# Fitting a minibinder to the helices of a DUF458 protein

A histidine sits amid the binding site of this DUF458 domain-containing protein from Bacillota, offering a ring that can both pack and hydrogen bond. Around it lie nonpolar side chains, with charged ones toward the edges. All structures and binding effects here are inferred by computation, not observed in experiments.

Target sequence: MIFFSPTEGQLSLEELMQTLANYVLEQPEAKYKLIIGTDSQTTAQSTHFVTAIVAHRVGKGGRFFIRHQHQRPMFSLRQKLIHETALSLETITKVQAELLAHDLLFNYDLEVHVDAGHRGATRELIRDLVGLVITSGFTAKVKPDSFAASSVADRFTR

Starting minibinder: MSEEERELEELIEEFIRQLRRLGYPDPAREARWLLEVARAAGLTMAQMRRLAALFVEEYRRSR

Co-folded model of the target and the binder:
Amino acid sequence: MIFFSPTEGQLSLEELMQTLANYVLEQPEAKYKLIIGTDSQTTAQSTHFVTAIVAHRVGKGGRFFIRHQHQRPMFSLRQKLIHETALSLETITKVQAELLAHDLLFNYDLEVHVDAGHRGATRELIRDLVGLVITSGFTAKVKPDSFAASSVADRFTR
Amino acid sequence: MSEEERELEELIEEFIRQLRRLGYPDPAREARWLLEVARAAGLTMAQMRRLAALFVEEYRRSR
Repeated sequence: MIFFSPTEGQLSLEELMQTLANYVLEQPEAKYKLIIGTDSQTTAQSTHFVTAIVAHRVGKGGRFFIRHQHQRPMFSLRQKLIHETALSLETITKVQAELLAHDLLFNYDLEVHVDAGHRGATRELIRDLVGLVITSGFTAKVKPDSFAASSVADRFTR
Repeated sequence: MSEEERELEELIEEFIRQLRRLGYPDPAREARWLLEVARAAGLTMAQMRRLAALFVEEYRRSR
């Protein structure tokens, strides 16, 4: 799993976790949010998924990391939203496992953002995807409550 | 092969068949990718079945 950061360039998951550890150690008593969201863009040649991890120090700013994936063209907004949600869950689950494995015990919340409020997704689909996030053990946020992770992902899908 | 691995392969094959019946392009690649991501996400078999069903239903409705 390969990530990109504007500051560190290309990172493995292990390198990302080291960067996160260093960031937390600057203020270990602060409250953090770890926010994951995925967005996508389809052309005739491919669908480009971008997953963002945002490490937000509450009231102080944050750091972000992105992951790119390419697939065959997928034109249904609802099918893309299903894939986006699955990719976000994959990423947040691996990040949580690394946090536990590295004993990075700090004050944090884990959130998944589902960016679907104004893109033609039905309320039924959104409810089902939110339910999937919650039953996986994470907080779910939907537009307009979605956060910078969704905005970062959208910025990199072009 | 473990029982869970067998159940996952059976789900993938059923998901492929459903997508094929709907004319989905490259149904085998799609079904394997989505469910392998879901397994890597730590979803239970019940959650993976629900995800596959949701994907099929939304494709049927969207064409």

The histidine is target His83. The binder has 63 residues and meets the site mainly through its second and third helices. Every substitution is in the binder, and any residue numbered above 63 is the target's. Each round is compared with the parent sequence, meaning the best design so far.

## The strands and the Arg78 edge

Round 1 is W33F. Binder Trp33, on helix 2, spans target Phe49 and Gln71 on the strands and His83 and Leu87 on a helix. Given W33F, the model expects greatly diminished binding. No reliable pose emerges, perhaps because the smaller ring cannot bridge both surfaces. Trp33 stays.

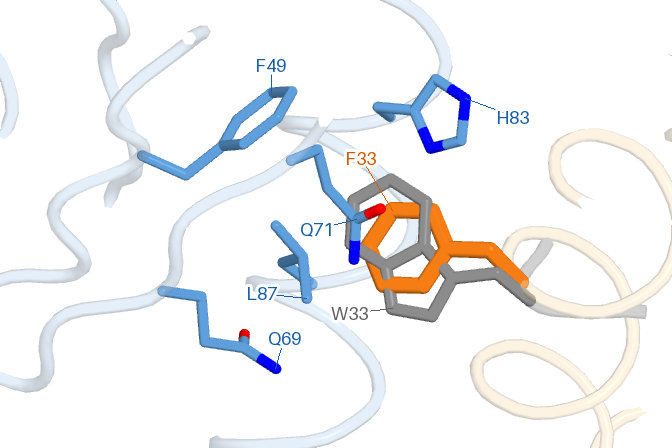
W33F, with the old side chain gray, the new one orange, and target residues including Phe49, Gln71, His83 and Leu87 blue. In every panel, a dashed line is a polar contact in that particular model; the text goes by what most predictions agree on, which may be fewer bonds.

Round 2 is E58M, on helix 3. Binder Glu58 forms a salt bridge with target Arg78 and touches Ile82 and Leu125. As a result of E58M, much predicted affinity is lost. Methionine lies against Arg78, Gln79 and Ile82, and although hydrogen bonds appear elsewhere, binder Trp33, Leu54 and Tyr59 each lose some packing. A long nonpolar group here may shift the whole binder.

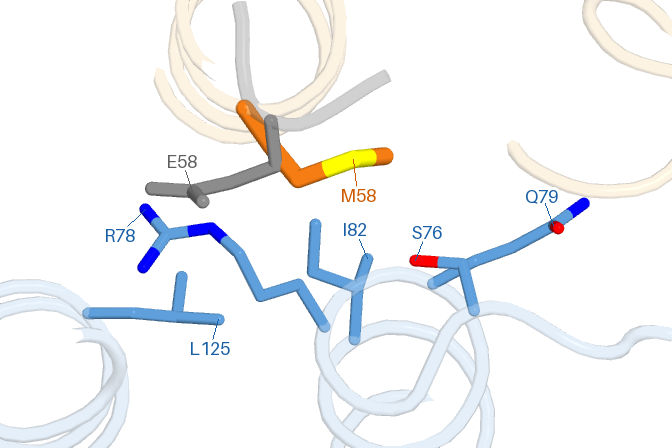
E58M beside target Arg78, Gln79, Ile82 and Leu125.

Round 3, E58A, removes the same glutamate and its bridge to Arg78. Against the parent sequence, the prediction comes out better, and Ala58 is carried forward. Alanine touches only Arg78, and binder Arg61 settles against that arginine despite their like charges. The salt bridge is evidently dispensable, and a small side chain may let the helix sit more comfortably.

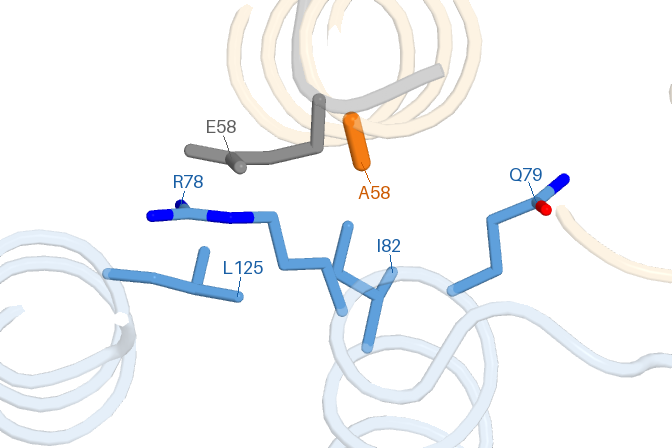
E58A with target Arg78, Gln79, Ile82 and Leu125.

## The central helix and its flanks

Round 4 is L51A. Binder Leu51, on helix 3, rests on target Ile82. With L51A introduced, predicted affinity falls sharply. The binder can no longer be placed with confidence, probably because a methyl group cannot fill the hydrophobic space that leucine occupies.

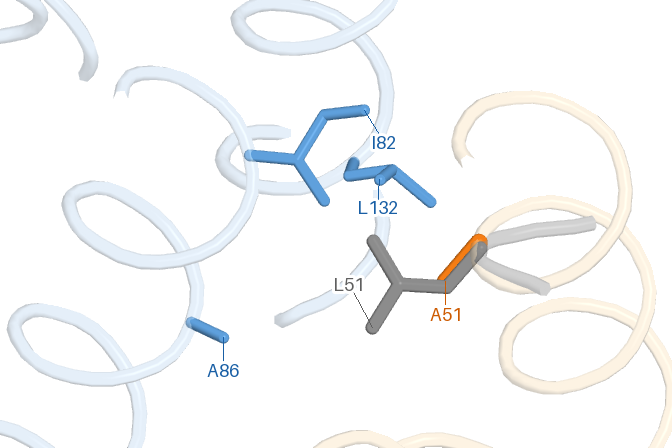
L51A near target Ile82, Ala86 and Leu132.

Round 5 is D26Y+L34V. In the parent sequence, binder loop residue Asp26 makes a salt bridge with target Arg72, while Leu34 packs against Ile82 and His83. The model says the pair greatly weakens the interface. It finds no dependable pose, and either the lost charge or the shorter, branched valine could be responsible.

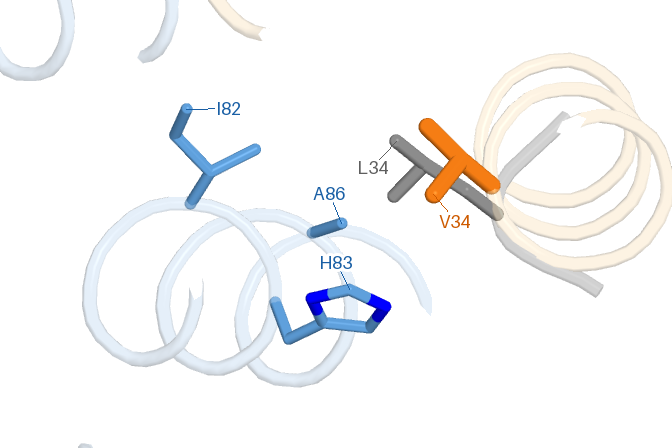
L34V facing target Ile82, His83 and Ala86.

Round 6, D26H, changes only the aspartate that pairs with Arg72. Under D26H, predicted affinity moves downward. Histidine still touches the arginine but makes no salt bridge, suggesting that a negative charge is useful near this target loop. Asp26 remains in the parent sequence.

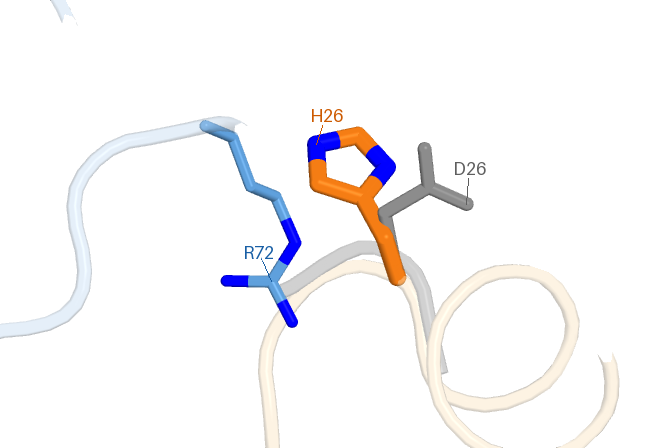
D26H next to target Arg72.

Round 7 is Y24W+V37I. Binder Tyr24, in a loop, only grazes target Met74 and Gln79, whereas Val37 sits against Ala86, Leu87 and Glu90. Given both substitutions, the model expects much poorer binding. There is no trustworthy pose to inspect. Both side chains grow, so crowding is plausible, but it cannot be pinned on either.

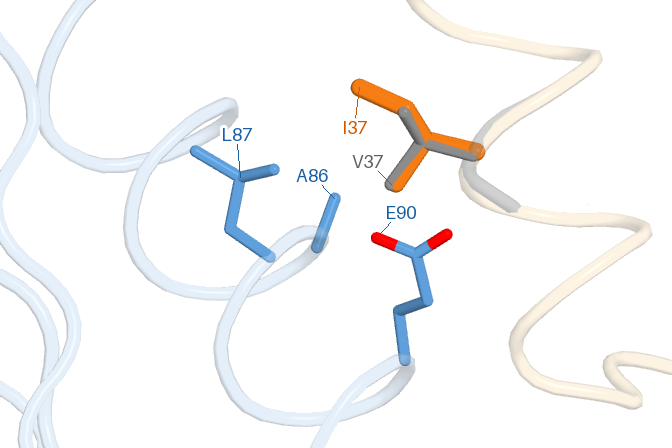
V37I against target Ala86, Leu87 and Glu90.

Round 8 is A58L, at the binder alanine that touches target Arg78. As a result, a large amount of predicted affinity is lost. The model cannot settle on a bound arrangement. Taken with the methionine result, this suggests that the position tolerates nonpolar bulk poorly.

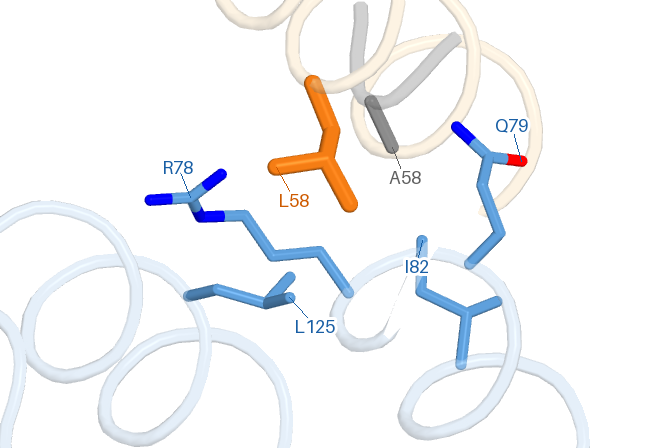
A58L near target Arg78, Gln79, Ile82 and Leu125.

## Around Glu90

Round 9 is V37T, at the binder valine lying on target Ala86, Leu87 and Glu90. Compared with the parent sequence, the variant is predicted to bind better, so Thr37 is kept. It touches the same residues. Threonine has nearly the shape of valine with a hydroxyl in place of a methyl, which may suit the neighboring glutamate, though no new hydrogen bond appears to explain the gain.

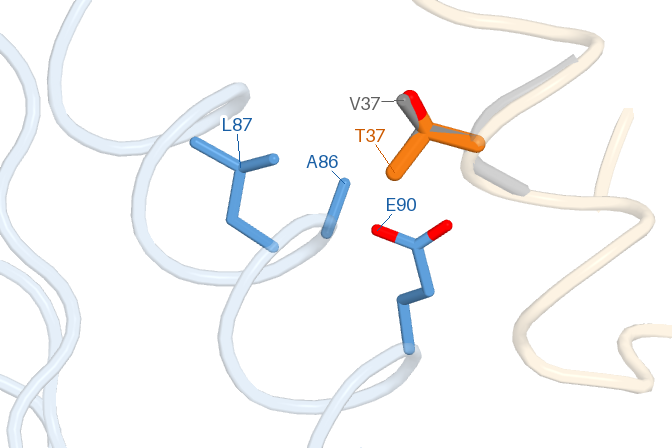
V37T with target Ala86, Leu87 and Glu90.

Round 10 is D26E+A40S. Binder Asp26 now merely packs against target Arg72, and Ala40 touches Glu90. With the pair introduced, predicted affinity rises, and both substitutions join the parent sequence. Ser40 keeps the packing and adds a hydrogen bond to Glu90, while Glu26 has no persistent target contact. The hydrogen bond is an appealing explanation, but neither change is tested alone.

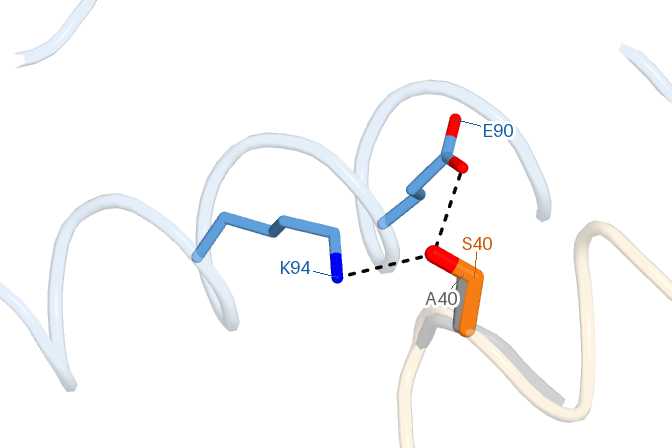
A40S beside target Glu90 and Lys94.

## The surface around Ile82 and Leu125

Round 11 is L51K+F55L. Both binder residues contact target Ile82, and Phe55 also reaches Gln79. The model says this combination severely weakens the interface. It yields no convincing pose. Burying a lysine against nonpolar surface is usually costly, and losing the aromatic ring could also hurt, but the effects cannot be separated.

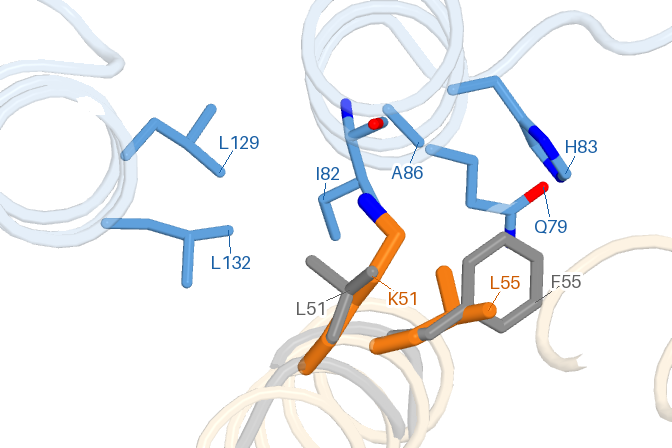
L51K+F55L laid onto the earlier design's pose, with target Gln79, Ile82, His83 and Leu132.

Round 12 is L54F+Y59F. Binder Leu54 lies against target Leu125 and Asp128, and Tyr59 against Gln79. Under these substitutions, computed affinity moves far downward. The new rings keep those contacts and Phe54 adds Ile82, but binder Arg50 loses its salt bridge with Asp128. Extra bulk at 54 may disturb that pairing, though the missing tyrosine hydroxyl could matter too.

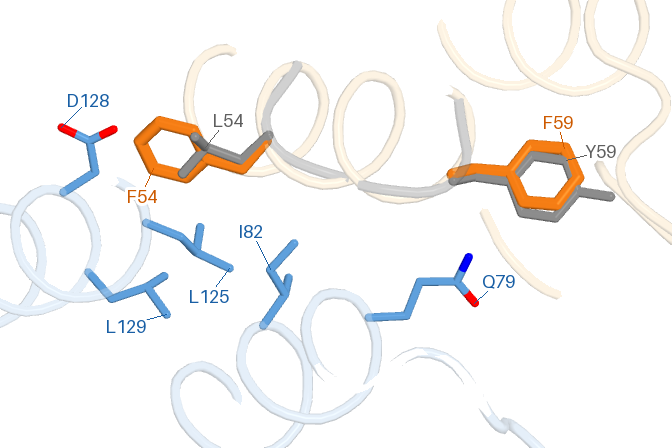
L54F+Y59F with target Gln79, Ile82, Leu125 and Asp128.

Round 13 returns to A58L, now in a parent sequence carrying Glu26, Thr37 and Ser40. Binder Ala58 still touches only target Arg78. Given leucine, the model expects strongly diminished binding. This time there is a pose: Leu58 reaches Arg78 and Leu125, some contacts form elsewhere, and binder Arg61 leaves Arg78. Added packing and relief from a like-charge pairing look helpful on paper, so the likelier lesson is that the helix sits best with a small residue here.

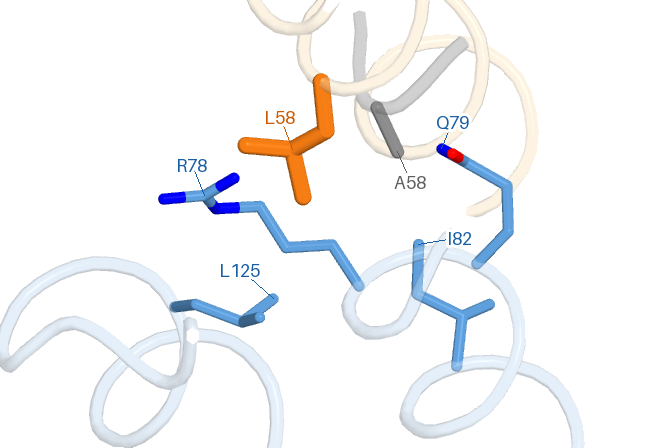
A58L among target Arg78, Gln79, Ile82 and Leu125.

Round 14 is L34H. Binder Leu34 covers target Ile82 and His83. With L34H introduced, modelled affinity drops steeply. His34 hydrogen bonds to His83 but gives up Ile82, and binder Glu30 loses both its hydrogen bond and its packing with His83. The new polar contact seems to displace an existing one while sacrificing hydrophobic cover.

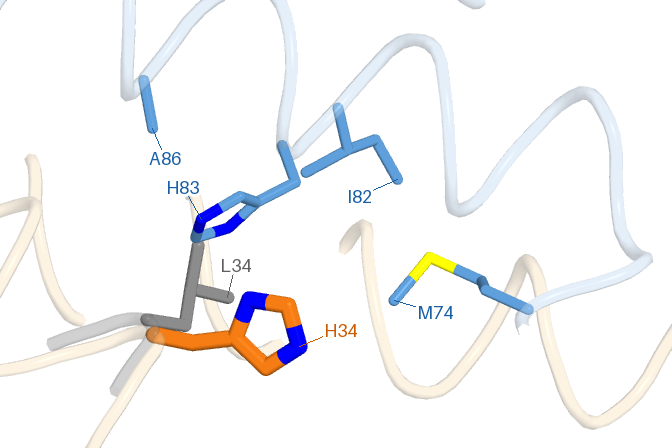
L34H near target Met74, Ile82, His83 and Ala86.

Round 15 is L54I, at the binder leucine touching target Leu125 and Asp128. Relative to the parent sequence, predicted binding is worse. Ile54 keeps Asp128 but trades Leu125 for Ile82. Among other shifts, binder Leu51 loses Ile82 and binder Arg29 approaches the like-charged Arg72. Branching closer to the backbone may alter how the helices sit, even at the same side-chain size.

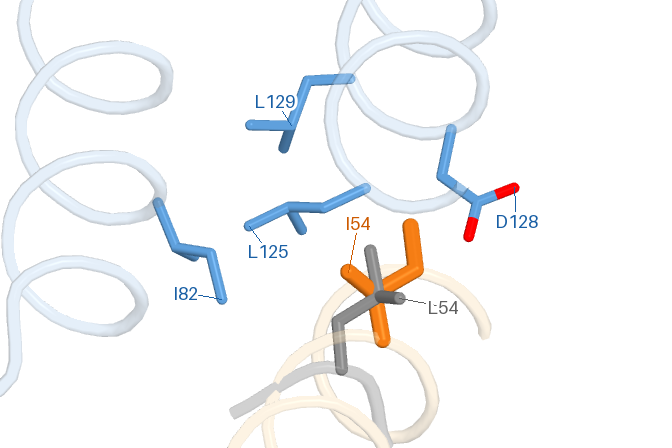
L54I with target Ile82, Leu125, Asp128 and Leu129.

Round 16 is F55T. The ring of binder Phe55 lies across target Gln79 and Ile82. The model says F55T weakens the interface by a wide margin. Threonine hardly reaches either residue, and binder Glu30 loses its packing on His83. The small polar side chain probably leaves a gap where the ring sits in the parent sequence.

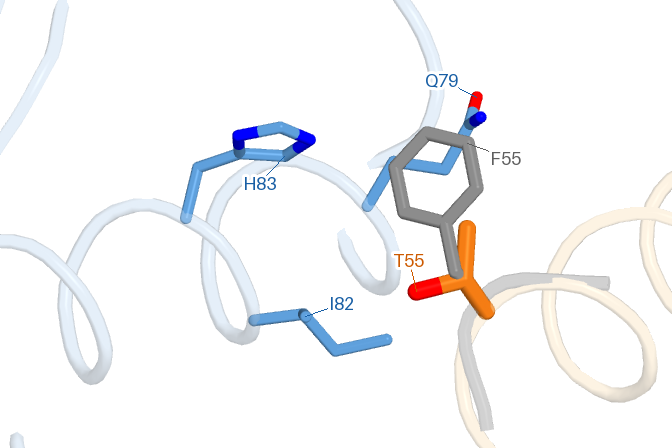
F55T facing target Gln79, Ile82 and His83.

## His83 and its binder partners

Round 17 is E30A. Binder Glu30, on helix 2, both packs against target His83 and hydrogen bonds to it. Under E30A, expected affinity moves sharply downward. Alanine makes no lasting target contact and the other contacts are unchanged, which points fairly directly to the value of the His83 interaction.

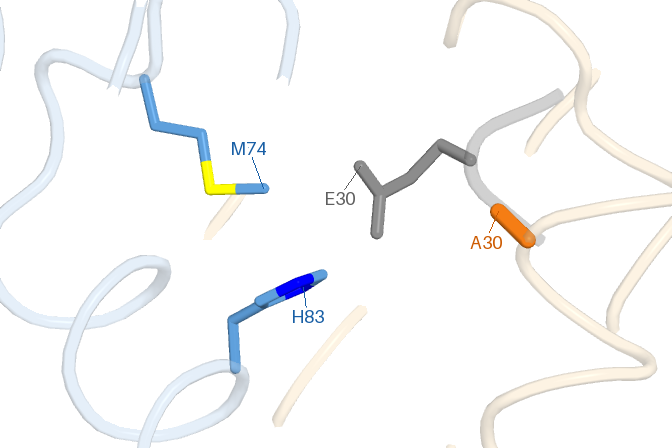
E30A beside target Met74 and His83.

Round 18 is E30Y+L54F, replacing the binder glutamate on His83 and the leucine on Leu125 and Asp128. Given this pair, the model expects far weaker binding. Both new residues preserve those contacts, including the hydrogen bond. However, binder Trp33 leaves target Phe49 and Gln71 for Ala86 and Glu90, and binder Leu34 loses His83. The added bulk may push helix 2 out of place, though neither substitution can be singled out.

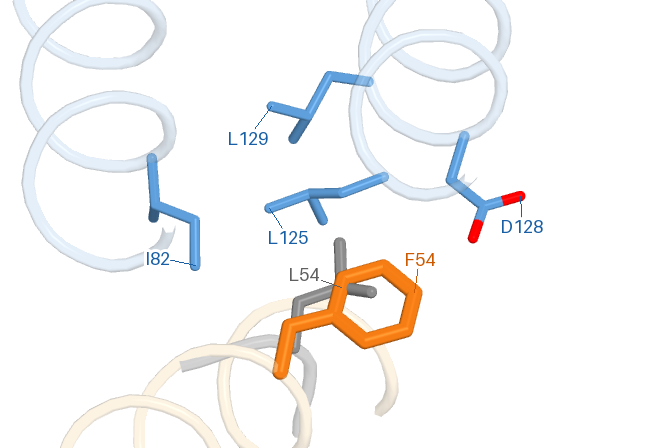
L54F near target Ile82, Leu125, Asp128 and Leu129.

## What this target wants

The best design overall is the one from round 10, which carries D26E+V37T+A40S+E58A. It is predicted to bind far better than the starting minibinder, and its interface is modelled with confidence.

Final sequence: MSEEERELEELIEEFIRQLRRLGYPEPAREARWLLETARSAGLTMAQMRRLAALFVEAYRRSR

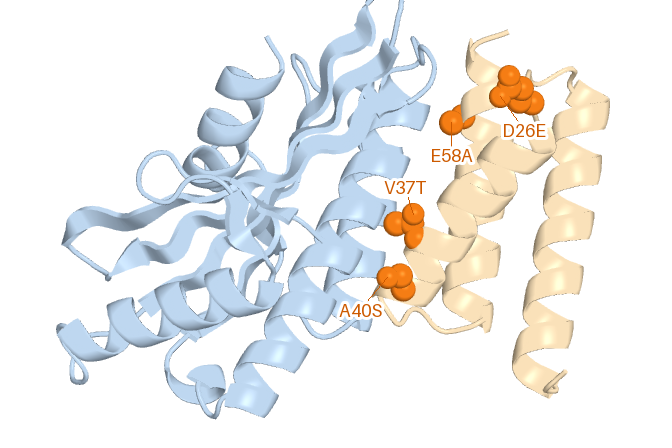
The whole final complex, with the target pale blue, the binder pale orange, and side chains that differ from the start as orange spheres.

On binder helix 2, the predictions favor surrounding target His83 with a hydrogen-bonding glutamate at 30, a tryptophan at 33 that reaches the strands, and a leucine at 34 that also covers Ile82. Toward target Glu90 they favor small hydroxyl-bearing residues: threonine at 37 and serine at 40, the latter supported only together with Glu26. An acidic residue at 26 appears preferable to histidine.

On helix 3, they favor hydrophobic Leu51 and Phe55 over target Ile82, Leu54 against Leu125, and a small alanine at 58 opposite Arg78. Binder Ala41, Leu43, Gln47 and Arg50 complete the modelled interface toward Thr93, Leu132, Thr135 and Asp128, respectively, but their preferences are untested.

The predictions argue against shrinking positions 30, 33, 51 or 55, putting histidine at 34 or isoleucine at 54, and adding nonpolar bulk at 58. Phenylalanine at 54 is also suspect, although it appears only in pairs. On this surface, a new contact is a poor guide by itself, so check what it displaces.